Student: The target is the flagellar protein FlgN from Cytophagales.

Target sequence: MQPRPLPALQQLQQLHDQLLGLSAYLAADQQVMLRLCREAPAELTRLAGLGLTEGWRRQVRASQELLELACREAAQPQPQWQLVLSALKGALYPWAHLPPPRREPFNPVGPHF

Starting nanobody sequence: QVQLVESGGGPVEAGGSLRLSCAASGRYIEHFYLAWFRQAPGKEREFLSVLRWSDGSASIADSVKGRFTMSRDPAKITVYLQMNGLKPEDTAVYYCAAGIGFPGIDPRNPSNYDDWGQGTQVTVSS

The structures and binding effects here are all model predictions, so experiments might show something different.

What does Y28F do, numbering each chain sequentially?

Tutor: It scores below the starting design, which remains our reference. Binder Tyr28, in CDR1, rests against target Leu69, whereas the mutant has no reliably predicted binding position. Phenylalanine keeps the ring and drops the hydroxyl, which suggests that the polar tip matters too.

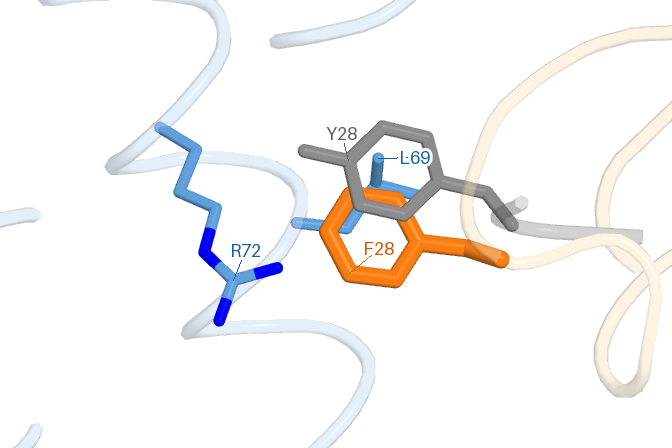
Y28F laid onto the earlier design's pose, with the old side chain gray, the new one orange, and target Leu69 and Arg72 blue. Each close-up shows one of several predicted models, with close polar atoms joined by dashes; the text counts only contacts that most of the models share.

Student: What about Y28K?

Tutor: It is a poorer predicted binder than the reference. The placement is again uncertain, so packing on target Leu69 cannot be confirmed. Lysine has a polar tip, but its flexible, charged chain probably makes a poor replacement for a flat ring against leucine.

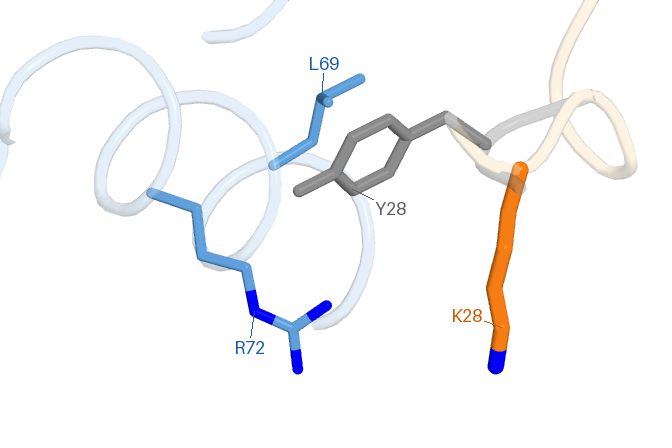
Y28K laid onto the earlier design's pose, with target Leu69 and Arg72.

Student: How does R52L fare, in CDR2?

Tutor: The substitution is predicted to be harmful. Binder Arg52 has no consistent target partner, yet with a shorter, nonpolar leucine there the complex cannot be modelled with confidence. The contacts don't explain the loss.

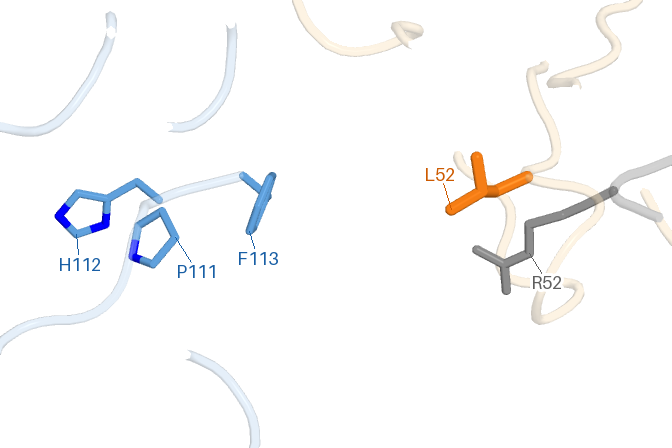
R52L with target Pro111, His112 and Phe113.

Student: And P103G, in CDR3?

Tutor: It scores about level with the reference and isn't kept. Binder Pro103 grazes target Tyr93, and the more flexible glycine grazes Tyr93 and Pro94. The nanobody also shifts: its Gln1 backbone hydrogen-bonds to target Gln80, its Arg27 forms a salt bridge with target Glu73, and its Tyr28 reaches target Leu83, while its His31 leaves target Leu66. New contacts need not add up to a net gain.

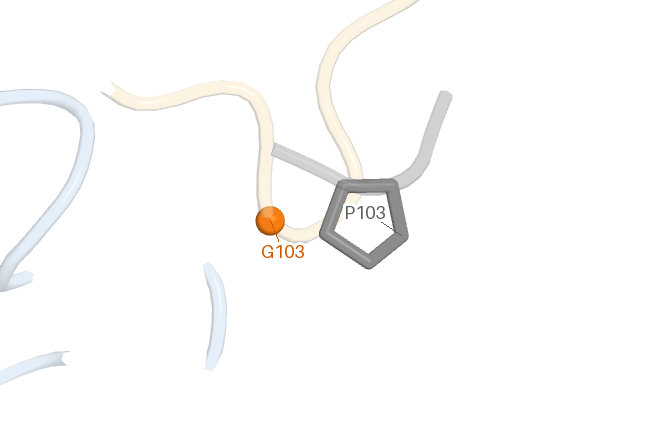
P103G, with no target residue near enough to be drawn.

Student: What happens with S59G?

Tutor: Predicted affinity is lower. Binder Ser59, in CDR2, only brushes target Pro108, but the mutant has no dependable pose. Glycine may loosen the local backbone, since such a light contact hardly accounts for the result.

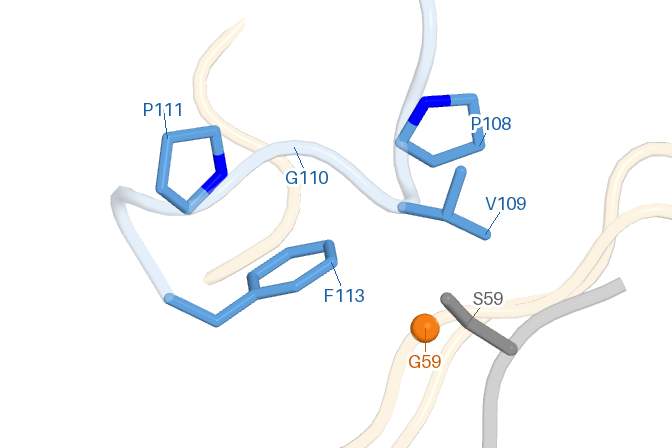
S59G with target Pro108, Val109, Gly110, Pro111 and Phe113.

Student: How does F102L compare?

Tutor: It scores below the reference. Binder Phe102, in CDR3, lies against Lys89 and Tyr93 on a target helix, and with leucine the docking becomes uncertain. Both residues are hydrophobic, so I infer that the broad ring is what suits the lysine's hydrocarbon stem and the neighbouring aromatic.

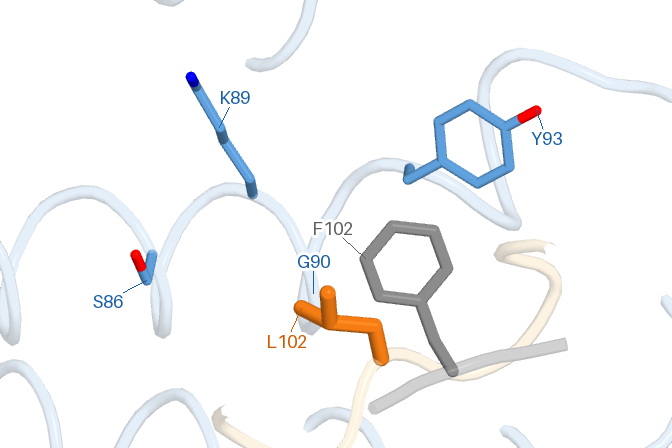
F102L with target Ser86, Lys89, Gly90 and Tyr93.

Student: What does R52F give?

Tutor: A poorer predicted binder. As with leucine, no convincing bound arrangement emerges, although binder Arg52 has no stable target contact to lose. A wholly nonpolar side chain may be unwelcome here, but the contacts cannot establish that.

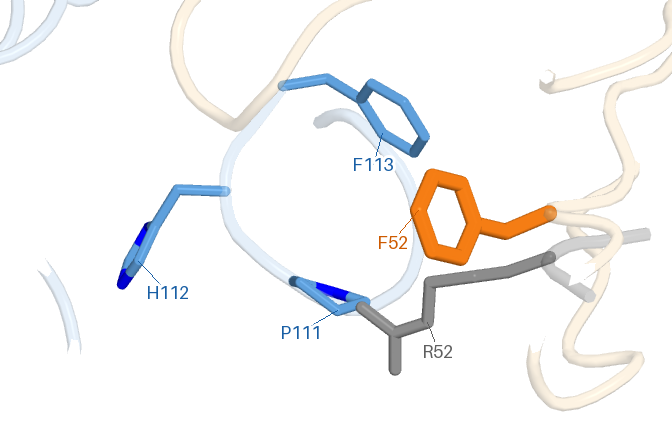
R52F with target Pro111, His112 and Phe113.

Student: And G101Y, in CDR3?

Tutor: This mutant scores above the reference and takes its place. Neither glycine nor tyrosine at binder position 101 holds a steady target contact, but the backbone of binder Pro103 gains a hydrogen bond to target Tyr93. The benefit may be indirect, with the replacement of a flexible glycine settling the loop into a useful shape.

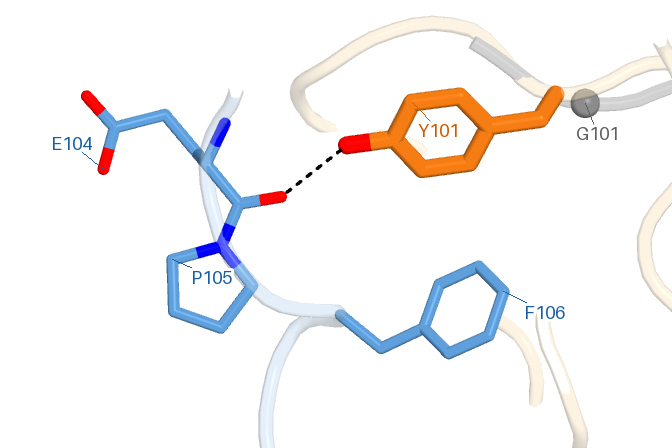
G101Y with target Glu104, Pro105 and Phe106.

Student: With G101Y in place, what does Y28H do?

Tutor: Predicted affinity is far lower. In this reference, binder Tyr28 lies against target Glu68 and Leu69 and hydrogen-bonds to target Arg72. With histidine, the nanobody cannot be placed reliably. The smaller ring probably cannot supply both the packing and the reach. A need for a ring and a distant hydroxyl together would fit the phenylalanine and lysine results as well.

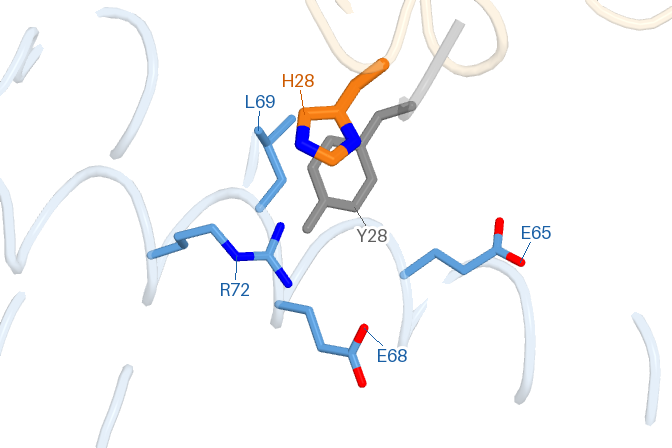
Y28H with target Glu65, Glu68, Leu69 and Arg72.

Student: What about D114F, near the end of CDR3?

Tutor: It is a far better predicted binder and becomes the reference. Binder Asp114 touches target Leu83 and hydrogen-bonds to target Ser86. Phenylalanine gives up that bond and packs against target Gln82 and Leu83, while binder Ile100 loses contact with target Ala87. Covering the leucine with a nonpolar ring, instead of holding a charge beside it, plausibly outweighs those losses.

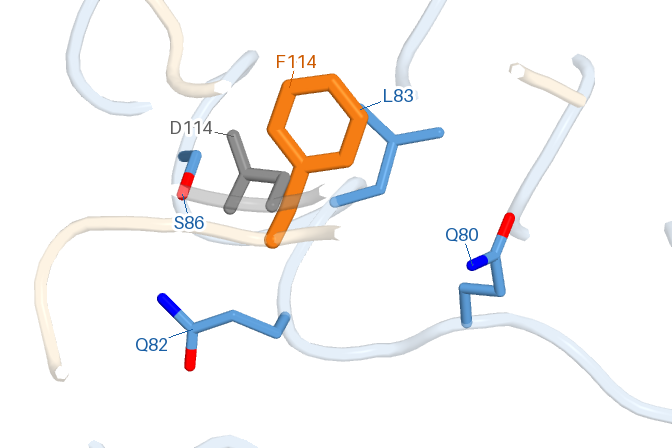
D114F with target Gln80, Gln82, Leu83 and Ser86.

Student: How does I100Y do on top of G101Y+D114F?

Tutor: It scores far below the reference. Binder Ile100, in CDR3, nestles against Leu66 and Ser86 on the target's helices, and the tyrosine mutant has no trustworthy pose. The site is probably too snug for a long, rigid ring.

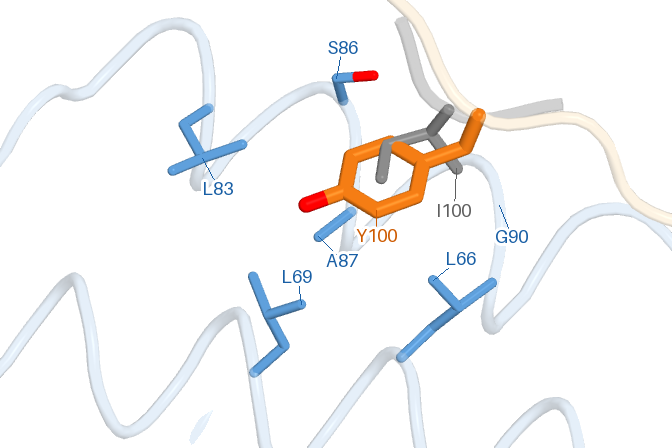
I100Y with target Leu66, Leu69, Leu83, Ser86, Ala87 and Gly90.

Student: And I100M?

Tutor: That is also predicted to be very harmful. The packing against target Leu66 and Ser86 gives way to an uncertain placement. Methionine is hydrophobic and similar in volume to isoleucine, but longer and unbranched. Together with tyrosine, it suggests that this site favors a compact, branched shape.

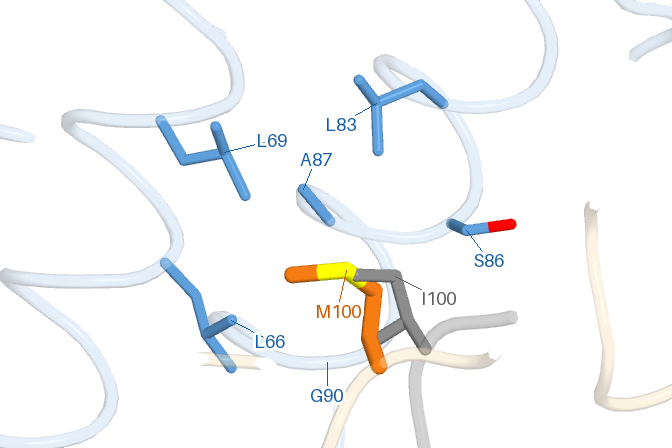
I100M with target Leu66, Leu69, Leu83, Ser86, Ala87 and Gly90.

Student: What does I105V do, further along CDR3?

Tutor: It is predicted to be harmless, with no gain, so the reference keeps Ile105. Neither side chain contacts the target consistently in this comparison, which may be why trimming a methyl group matters so little.

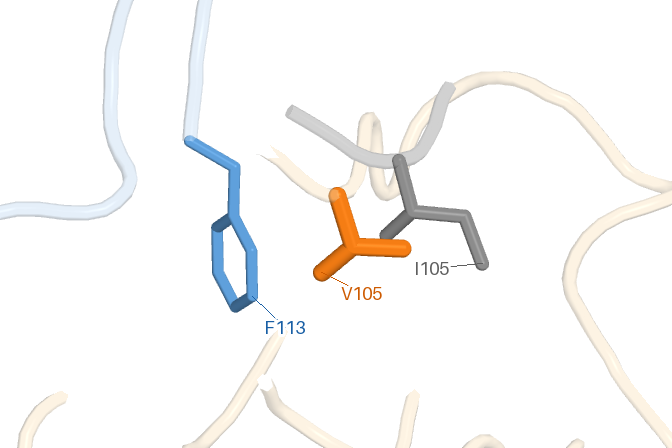
I105V with target Phe113.

Student: How about F114M?

Tutor: The mutant is a far poorer predicted binder. Binder Phe114 covers target Gln82 and Leu83, while methionine keeps only Leu83. Binder Ile100 regains target Ala87, but the salt bridge from binder Arg27 to target Glu68 disappears. Since both aspartate and methionine trail phenylalanine, the ring's breadth seems to matter beyond simply removing a charge.

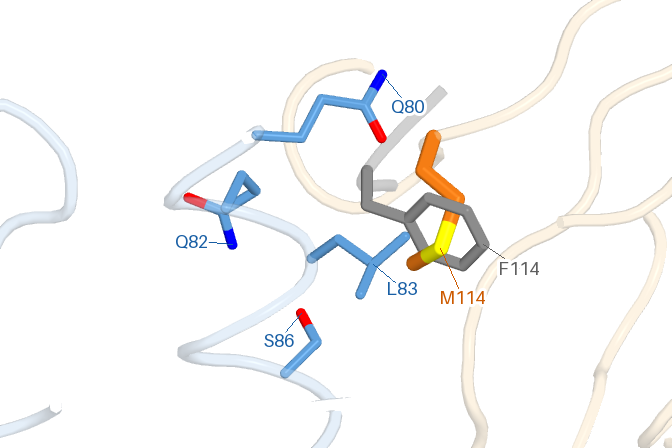
F114M with target Gln80, Gln82, Leu83 and Ser86.

Student: What is the result for R52Y?

Tutor: Predicted affinity is about unchanged, and the reference stays. Where binder Arg52 has no steady partner, tyrosine leans on target Arg103. The pose shifts, bringing binder Phe47 and Ser59 onto target Phe106 and binder Ile100 onto target Ala87. The hydroxyl might explain why tyrosine is tolerated when leucine and phenylalanine are not, but those mutants come from a different reference, so the comparison is loose.

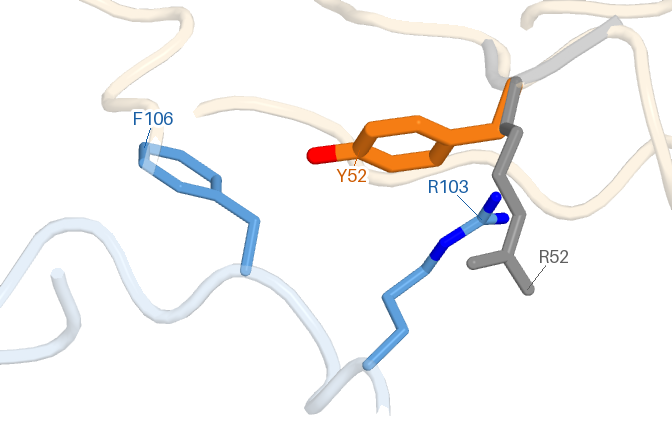
R52Y, with the old binder laid onto the new pose and target Arg103 and Phe106 drawn.

Student: And Y101W?

Tutor: It scores about the same as the reference and isn't carried forward. Binder Tyr101 by now skims target Phe106, and the larger tryptophan packs against it properly. That this brings no gain fits the idea that position 101 acts mainly through loop shape.

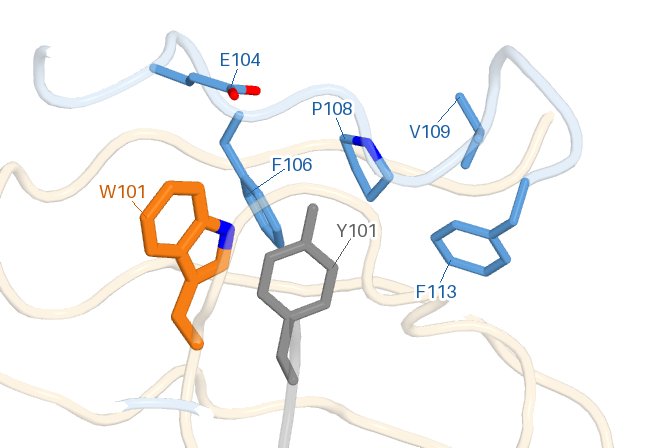
Y101W with target Glu104, Phe106, Pro108, Val109 and Phe113.

Student: What does Y113T do, in the binder's CDR3?

Tutor: It is predicted to be helpful, and the mutant becomes the reference. Tyrosine and threonine both make only glancing contact with target Gln82, so the contacts leave the gain unexplained. A smaller residue might let the loop settle around binder Phe114, but that is conjecture.

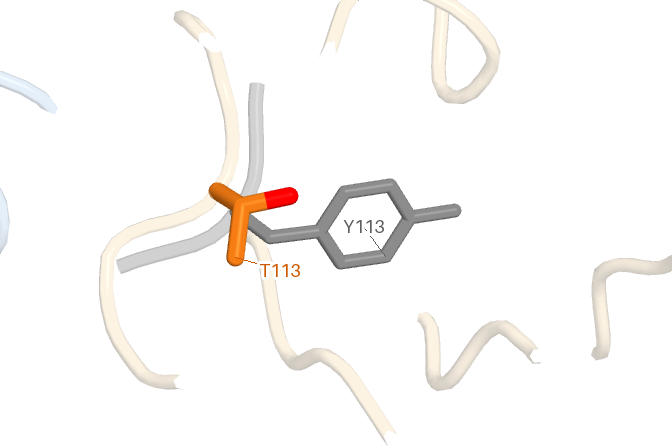
Y113T, with no target residue close enough to be drawn.

Student: And T113L?

Tutor: Predicted affinity hardly changes, so the binder keeps Thr113. Leucine brushes target Gln82 just as threonine does, and a hydrogen bond from binder Gln1 to target Glu73 is lost at no evident cost. With a polar and a nonpolar residue doing about equally well, being smaller than tyrosine may be what counts.

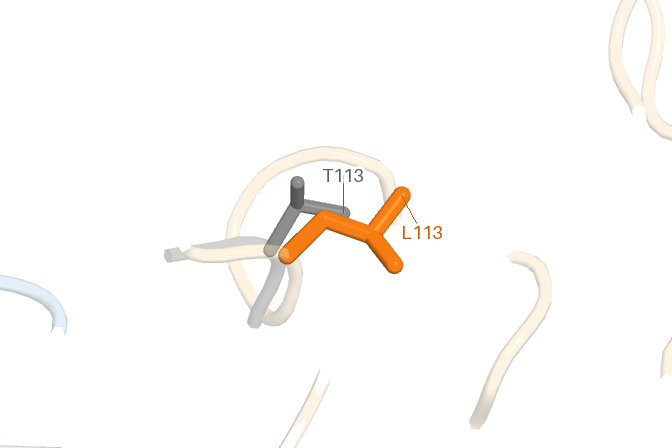
T113L, with no target residue close enough to be drawn.

Student: Which design is best overall?

Tutor: G101Y+Y113T+D114F, which scores far above the starting design, although its modelled interface is only moderately confident.

Its sequence is: QVQLVESGGGPVEAGGSLRLSCAASGRYIEHFYLAWFRQAPGKEREFLSVLRWSDGSASIADSVKGRFTMSRDPAKITVYLQMNGLKPEDTAVYYCAAGIYFPGIDPRNPSNTFDWGQGTQVTVSS

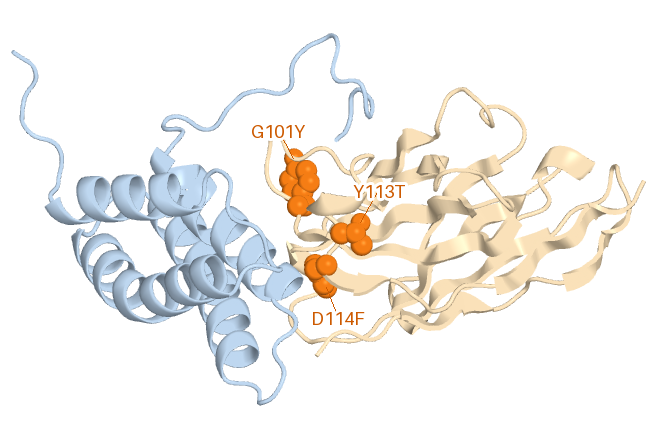
The whole final complex, with the target pale blue, the binder pale orange, and the side chains of G101Y+Y113T+D114F as orange spheres.

Student: So what does this target want from a binder?

Tutor: The predictions favor well-fitted packing along its helices. At binder position 28 they favor tyrosine, which in the final model lies against target Glu65, Glu68 and Leu69 and hydrogen-bonds to Glu68 and Arg72. In CDR3 they favor a compact, branched Ile100 against target Leu66 and Ser86, an aromatic Phe102 against target Lys89, Gly90 and Tyr93, and an aromatic Phe114 over target Gln82 and Leu83. They also prefer an aromatic to glycine at binder position 101, and threonine or leucine to tyrosine at 113, perhaps for the loop's shape.

Polar contacts border this core, including binder Arg27 with target Glu68, binder His31 with target Glu65, and the binder's Pro103 backbone with target Tyr93. Binder Tyr33, Val50, Arg52, Tyr101, Ile105 and Pro107 surround Phe113 in the target's tail. That arrangement is less certain, since part of the same surface holds target Phe106 in the starting model.

The predictions argue against losing the ring or hydroxyl of binder Tyr28, lengthening Ile100, or trading Phe102 or Phe114 for a non-aromatic chain. In the starting design they also disfavor glycine at 59 and wholly nonpolar residues at 52. At the core positions, they favor a matching shape over hydrophobicity alone.